# Mutations in a minibinder against a YCII-related protein

The site on this YCII-related protein poses a problem of mixed chemistry. Acidic side chains and backbone groups lie beside leucine, valine, methionine and tryptophan, so a binder must cover nonpolar surface without stranding the polar groups next to it.

Target sequence: MSRGEVRTVGIPDRNVSARGLVRAPWLNVGMQTFAITYVYSEDTAALDEHRPAHRAYLSALAASGSLLASGPVRQEDMTGALIIVQAPHAGAAIALLEGDPFWQQGLVLDRAVVEWNIVIGAWAETE

Starting binder sequence: QSIDLDKYHGSPEYNRAILRLYRLVMRRVKAFIRENAGRYPRDSPEFLELVLRVVDRVVDEEMERAGYSQYPRFRERLREAAYRYVRALLRR

The two are predicted to dock like this:
Amino acid sequence: MSRGEVRTVGIPDRNVSARGLVRAPWLNVGMQTFAITYVYSEDTAALDEHRPAHRAYLSALAASGSLLASGPVRQEDMTGALIIVQAPHAGAAIALLEGDPFWQQGLVLDRAVVEWNIVIGAWAETE
Amino acid sequence: QSIDLDKYHGSPEYNRAILRLYRLVMRRVKAFIRENAGRYPRDSPEFLELVLRVVDRVVDEEMERAGYSQYPRFRERLREAAYRYVRALLRR
Repeated sequence: MSRGEVRTVGIPDRNVSARGLVRAPWLNVGMQTFAITYVYSEDTAALDEHRPAHRAYLSALAASGSLLASGPVRQEDMTGALIIVQAPHAGAAIALLEGDPFWQQGLVLDRAVVEWNIVIGAWAETE
Repeated sequence: QSIDLDKYHGSPEYNRAILRLYRLVMRRVKAFIRENAGRYPRDSPEFLELVLRVVDRVVDEEMERAGYSQYPRFRERLREAAYRYVRALLRR
């Protein structure tokens, strides 16, 4: 469970500082945003079998604030996902997803991660 | 001319290559598993080791047929994908 904009324990009153309070409440202080892409296996039966648990896993990450968005992508014959998470570094971002039933069942053929600095748009920090 | 698959991870050309090669590899590996499953307990470490050696051989053969033998990082990603699937499959 992450807290938006919170600091380490021991910092004076986390929510009443003079620092300006207009923030995207889903962004975590000390975290970076990562875009992770998956390329899925063509084993559609196995994907269909495990999809409910996969969606439950990602929904739990979203509820805890670690996952900002996830959705299927396509490119020609490739199907996969784009998954946007917050984590302190790329290794931690990848680790968030290794409990995913799709990963555990070997249904992700390939993955790539990039750090994504959101500068413009509804997800960008105001200012 | 083909792209340098070790350099362009994630490109459309890379994705086409890994999907095509993975399909070819797994067709052959699954056939081996079906033909030999009755000779071993499904969860035996011996059978898993045997199947992983087959993955290595089939990956090398399909890489050579495709003209990709010069791409060790692509080979490693393909091999690791097949390993993850085989480990998951034989646990079931």

The 92-residue binder meets the target mainly through helices 1 and 3. Each design carries one mutation relative to the reference, the best design up to that point. All structures and binding effects here are predicted by computation, not measured in a laboratory.

## p.Asp43Ser

Binder Asp43 lies in a loop and makes no steady contact with the target. With p.Asp43Ser, predicted binding is on par with the reference, which is retained. Ser43 also lacks a steady partner, although binder Tyr14 now meets target Asp110. The position probably lies too far from the interface for its charge to matter.

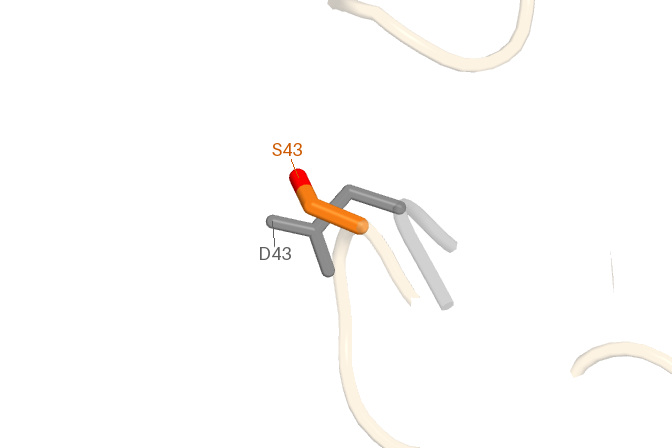
Close-up of p.Asp43Ser, with the old side chain gray and the new one orange; target residues, blue in the close-ups, are too distant to appear here. Throughout, dashed lines are the polar contacts of just the one model drawn; the description keeps to bonds found in a majority of the models.

## p.Arg84Glu

In helix 3, binder Arg84 rests against target Trp103 and hydrogen-bonds to the backbone of Val108. Owing to p.Arg84Glu, the modelled complex weakens, and the mutation is dropped. Glu84 keeps the tryptophan contact but loses the backbone bond, and a new bond from binder Tyr14 to target Asp110 does not compensate. The likely reason is that a carboxylate cannot replace arginine as a donor to a carbonyl oxygen.

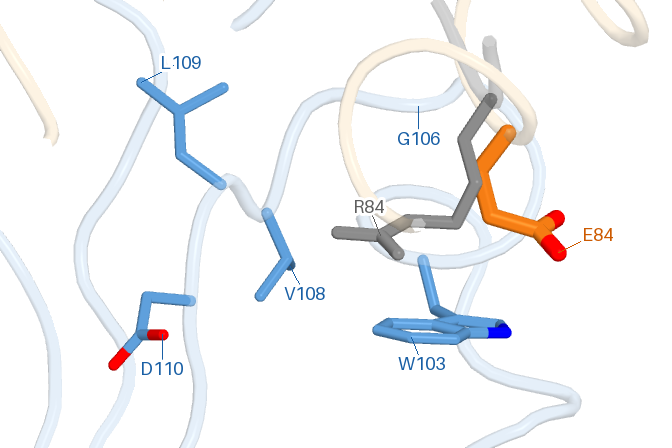
p.Arg84Glu with target Trp103, Gly106 and Val108.

## p.Arg77Tyr

Binder Arg77, also in helix 3, only grazes target Leu109 and Asp110. Our model estimates that p.Arg77Tyr greatly diminishes binding, so Arg77 stays. The variant cannot be placed on the target with confidence, which leaves the cause uncertain. A positive charge near Asp110 may help even without close contact.

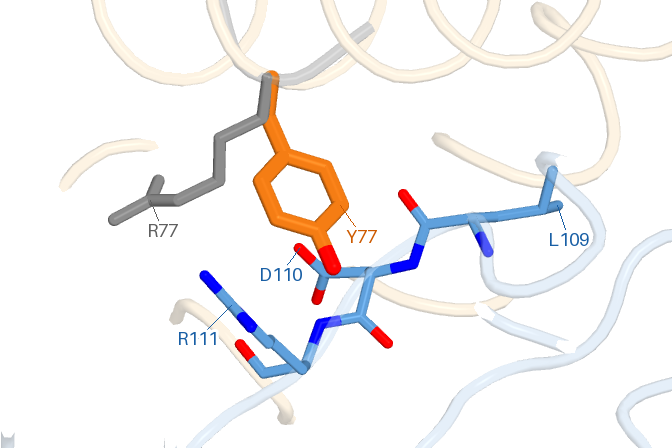
p.Arg77Tyr laid onto the pose of the reference, with target Leu109, Asp110 and Arg111.

## p.Arg84Asp

This design puts a short acid in place of binder Arg84, the partner of target Trp103 and the Val108 backbone. Should p.Arg84Asp be adopted, the target is expected to be held more weakly, so the reference stands. Asp84 merely brushes target Trp103 and Gly106. Like glutamate, it has no donor for the backbone, and it seems too short to cover the tryptophan.

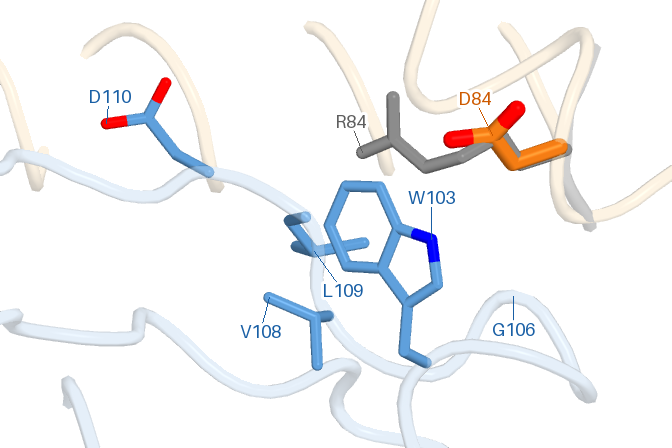
p.Arg84Asp with target Trp103, Gly106 and Val108.

## p.His9Leu

From a loop ahead of helix 1, binder His9 hydrogen-bonds to target Asp110 and lies against both it and Ala112. In the prediction, p.His9Leu appears inconsequential for binding, and it is not kept. Leu9 retains only the Ala112 contact. Binder Tyr14 now bonds to Asp110 and Arg77 settles against it, which may offset the loss.

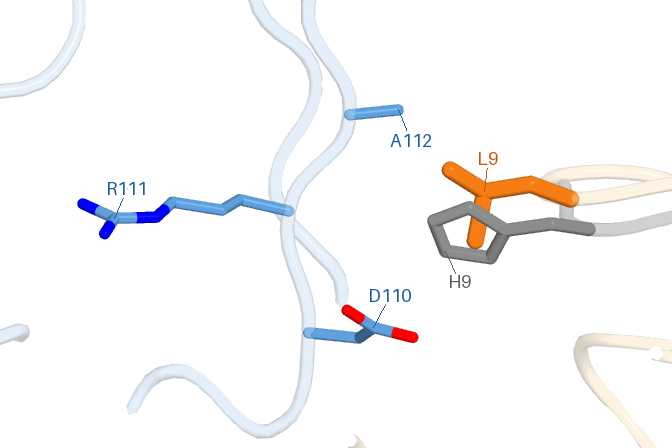
p.His9Leu with target Asp110, Arg111 and Ala112.

## p.Tyr22His

Binder Tyr22 in helix 1 sits against target Leu109. With p.Tyr22His, predicted binding is tighter, and this design becomes the reference. His22 keeps the leucine contact, while the gains come elsewhere: binder Tyr14 meets target Asp110, Tyr85 meets target Asp43, and Arg92 forms a salt bridge with that same aspartate. The smaller ring may let both helices seat more closely.

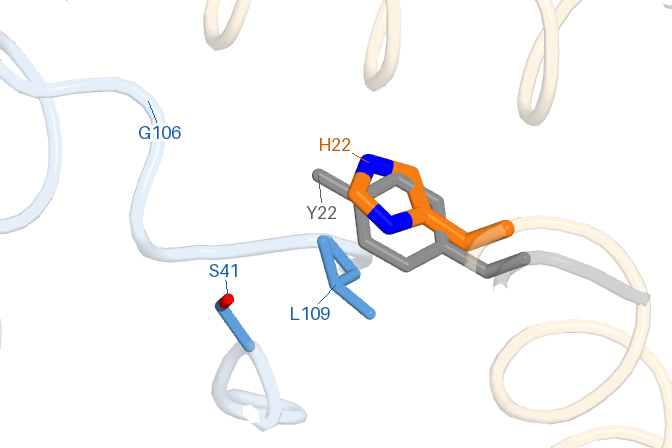
p.Tyr22His with target Ser41, Gly106 and Leu109.

## p.Ala88Val

Near the end of helix 3, binder Ala88 touches target Gln105. Owing to p.Ala88Val, the complex is predicted to weaken, and alanine is retained. Val88 touches the same glutamine, so the contacts do not explain the result. A β-branched side chain may crowd the junction or suit the helix less well.

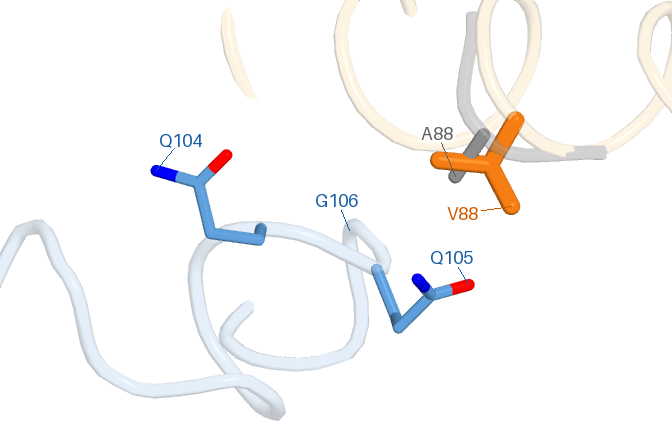
p.Ala88Val with target Gln104, Gln105 and Gly106.

## p.Arg84Val

Here a small hydrophobic residue replaces binder Arg84, which still engages target Trp103 and the Val108 backbone. Our model estimates that p.Arg84Val sharply diminishes binding, and it is discarded. Val84 lies against target Trp103, Gln104 and Gly106 but cannot make the backbone bond. Binder Glu80 gains a salt bridge with target Arg111, while Tyr85 and Arg92 both lose target Asp43. All three replacements lack the Val108 bond, suggesting that it helps position helix 3.

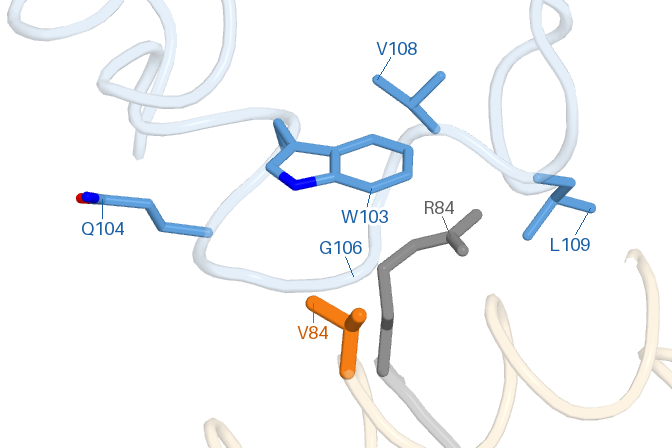
p.Arg84Val with target Trp103, Gln104, Gly106 and Val108.

## p.His9Arg

In the current reference, binder His9 touches target Asp110 and Ala112 and hydrogen-bonds to Asp110 and the Arg111 backbone. Should p.His9Arg be adopted, the target is expected to be held about equally tightly, so the reference is unchanged. Arg9 keeps the packing and the backbone bond and forms a salt bridge with Asp110, which binder Ile18 also reaches. The ion pair may gain little over the cost of shedding water and ordering a long side chain.

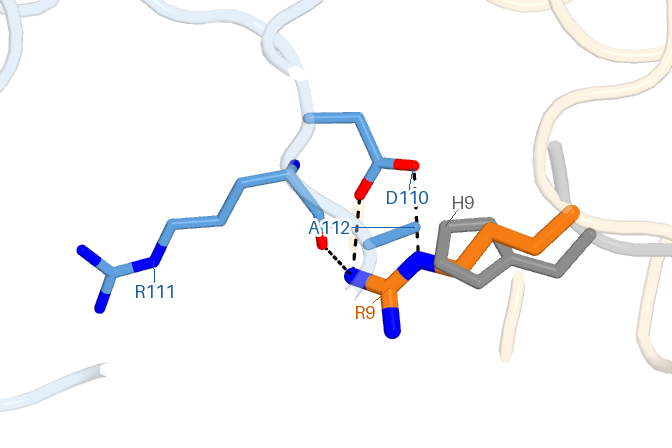
p.His9Arg with target Asp110, Arg111 and Ala112.

## p.Ala81Arg

Binder Ala81 in helix 3 presents its methyl group to target Leu109. In the model, p.Ala81Arg appears severely detrimental to binding, and it is not carried forward. No reliable pose emerges, so new contacts cannot be assigned. A long side chain plausibly has no room where alanine already reaches the target.

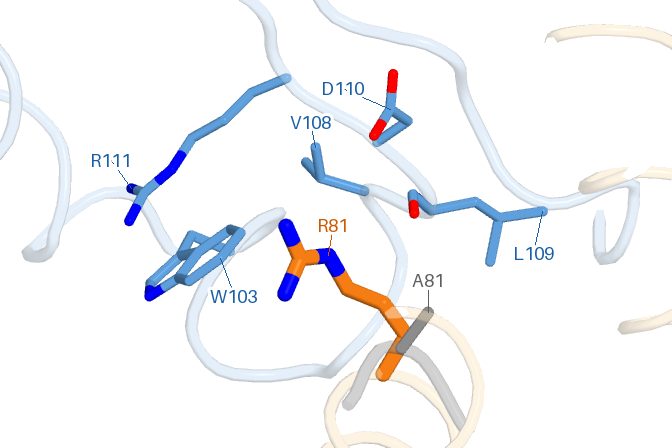
p.Ala81Arg with target Trp103, Val108, Leu109 and Asp110.

## p.Leu19Tyr

Binder Leu19 in helix 1 contacts target Val39, Glu42 and Met78. With p.Leu19Tyr, the binder is predicted to be tighter, and this design becomes the reference, keeping His22. Tyr19 covers Glu42 and Met78 but not Val39. Binder His22 gains a hydrogen bond to Glu42 as Arg23 loses its salt bridge there. Binder Ile18 meets target Asp110, and Pro12 trades packing on target Gln75 for a bond through its own backbone. A broad, uncharged ring probably suits a surface shared by methionine and glutamate.

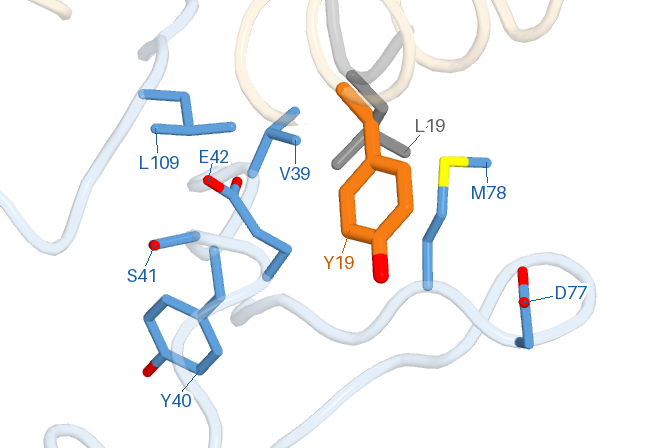
p.Leu19Tyr with target Val39, Glu42, Met78 and Leu109.

## p.Arg77Tyr with Tyr19 and His22

In this reference, binder Arg77 has only a glancing contact with target Asp110. Owing to p.Arg77Tyr, the computed complex weakens greatly, and arginine again stays. Tyr77 is just as peripheral, but the binder shifts on the target and His22 loses its bond to target Glu42. Local contacts explain little, though both results at this position fit a longer-range role for the charge or a role in the binder's own fold.

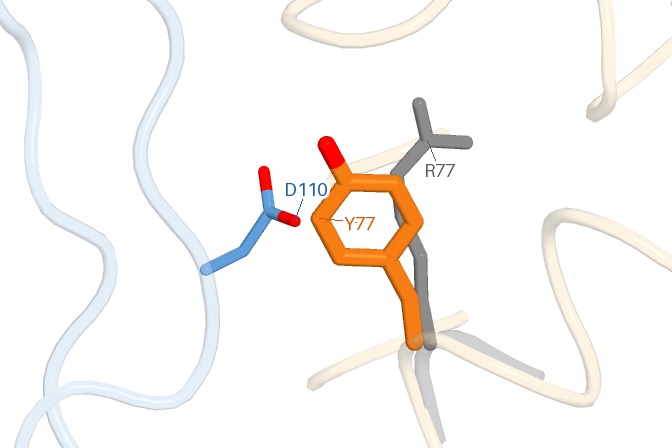
p.Arg77Tyr with target Asp110.

## p.Tyr85His

Binder Tyr85 in helix 3 hydrogen-bonds to target Asp43 and lies against both it and Leu107. Our model estimates that p.Tyr85His greatly diminishes binding, and the reference stands. His85 instead touches target Gly106 and bonds to its backbone. Binder Lys30 pairs with target Asp43, but the Ile18 contact with target Asp110 and the His22 bond to target Glu42 disappear. Histidine is probably too short to span Asp43 and Leu107.

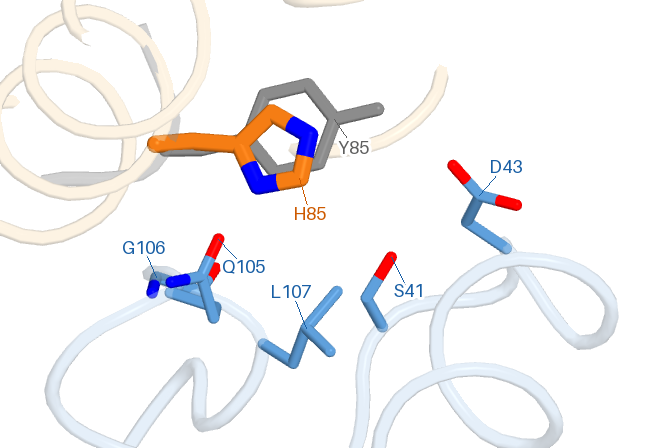
p.Tyr85His with target Asp43, Gly106 and Leu107.

## p.Ala81Gln

This design places an uncharged polar side chain at binder Ala81, which faces target Leu109. Should p.Ala81Gln be adopted, the target is expected to be held far more weakly, so it is set aside. Gln81 still touches Leu109, but binder His9 and Tyr85 lose their packing on target Asp110 and Asp43, respectively, and His22 loses its bond to target Glu42. Together with the arginine result, these scattered losses suggest that bulk here wedges the surfaces apart.

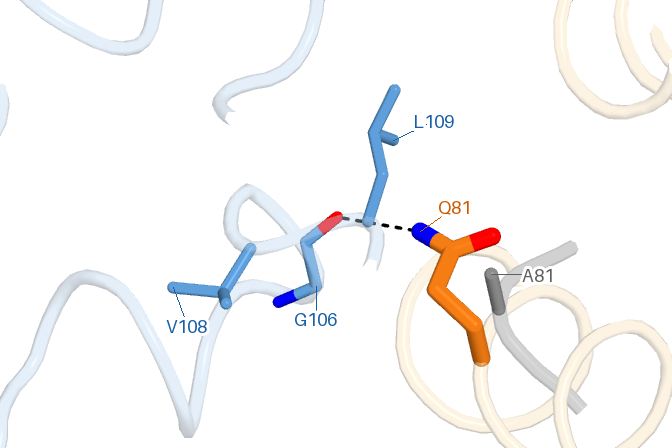
p.Ala81Gln with target Gly106, Val108 and Leu109.

## p.His9Leu with Tyr19 and His22

Binder His9 still touches target Asp110 and Ala112 and bonds to Asp110 and the Arg111 backbone. In this setting, p.His9Leu appears inconsequential for predicted binding, and histidine remains. Leu9 keeps the packing without either hydrogen bond, and binder Tyr14 again bonds to Asp110, perhaps standing in. The bond from binder His22 to target Glu42 also vanishes, so its loss alone is unlikely to explain the large declines in other designs.

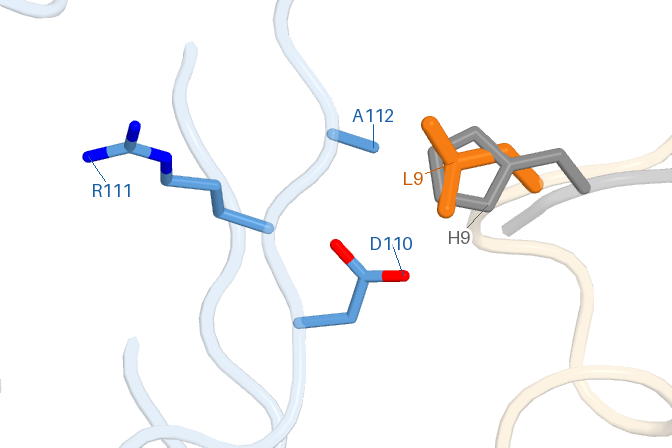
p.His9Leu with target Asp110, Arg111 and Ala112.

## p.His9Tyr

A larger ring now replaces binder His9 beside its partners, target Asp110, Arg111 and Ala112. With p.His9Tyr, predicted binding is level with the reference, which is retained. Tyr9 only skims Asp110 and Ala112. Binder Tyr14 bonds to Asp110, while Asn15 loses its bond to target Gln75. Tolerance of leucine, arginine and tyrosine suggests that the contacts at position 9 are replaceable.

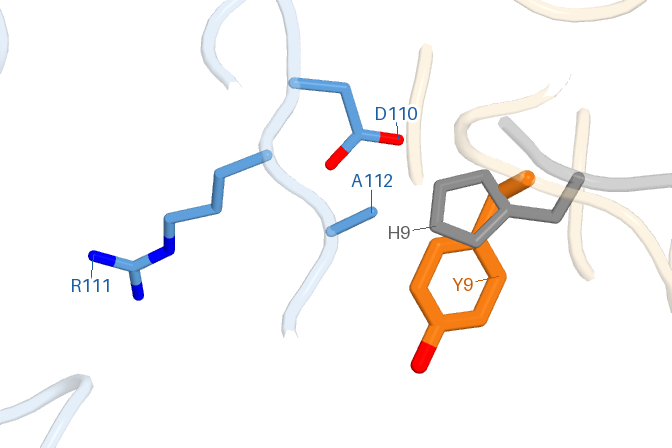
p.His9Tyr with target Asp110, Arg111 and Ala112.

## p.Tyr19Arg

Binder Tyr19 rests on target Glu42 and Met78. Owing to p.Tyr19Arg, the complex is predicted to weaken greatly, and tyrosine is kept. Arg19 touches target Val39, Glu42, Met78 and Leu109, bonds to the Tyr40 backbone and forms a salt bridge with Glu42. Binder Arg23 regains its bridge to Glu42, while Pro12 and His22 lose their hydrogen bonds. Burying a charge among nonpolar side chains may cost more than the added contacts return.

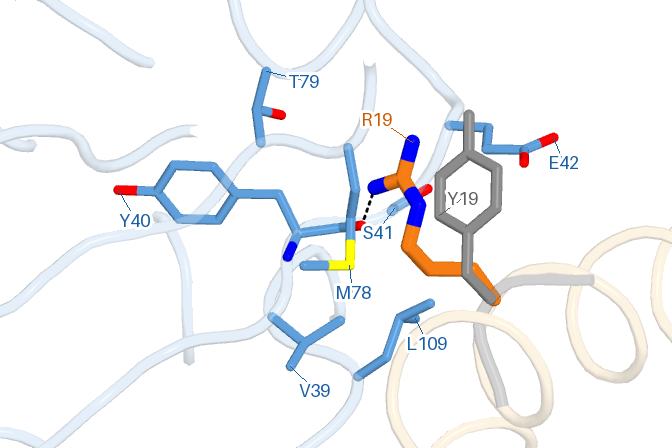
p.Tyr19Arg with target Val39, Tyr40, Glu42, Met78 and Leu109.

## Final design

The best design combines p.Tyr22His and p.Leu19Tyr. It is predicted to bind far better than the starting binder, and its interface is modelled with confidence.

Final binder sequence: QSIDLDKYHGSPEYNRAIYRLHRLVMRRVKAFIRENAGRYPRDSPEFLELVLRVVDRVVDEEMERAGYSQYPRFRERLREAAYRYVRALLRR

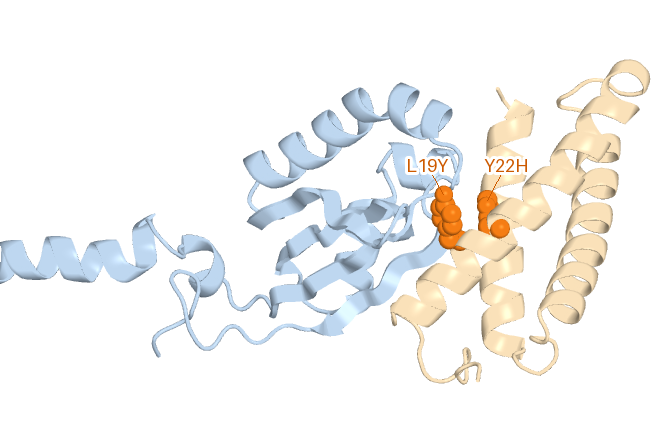
The final complex, with the target pale blue, the binder pale orange, and the side chains of binder Tyr19 and His22 as orange spheres.

## What the target asks of a binder

In binder helix 1, the predictions favor an uncharged aromatic residue at position 19, over target Glu42 and Met78, and the compact ring of histidine at position 22, beside target Leu109. In helix 3, they favor Arg84 for target Trp103 and the Val108 backbone, and Tyr85 for target Asp43 and Leu107. They also favor small side chains at positions 81 and 88, facing target Leu109 and Gln105, and arginine over tyrosine at position 77 despite its slight contact.

Binder Asn15, Arg16, Arg91 and Arg92 add polar contacts with target Gln75, Glu76, Gln104 and Gln105, respectively, but their importance is untested. Binder position 9 accepts varied chemistry, and position 43 accepts serine.

The predictions argue against added bulk at binder positions 81 and 88, acids or valine at 84, a shorter ring at 85, and arginine at 19. Overall, they favor side chains that fit the available space and preserve the bond to the Val108 backbone, rather than extra salt bridges for their own sake.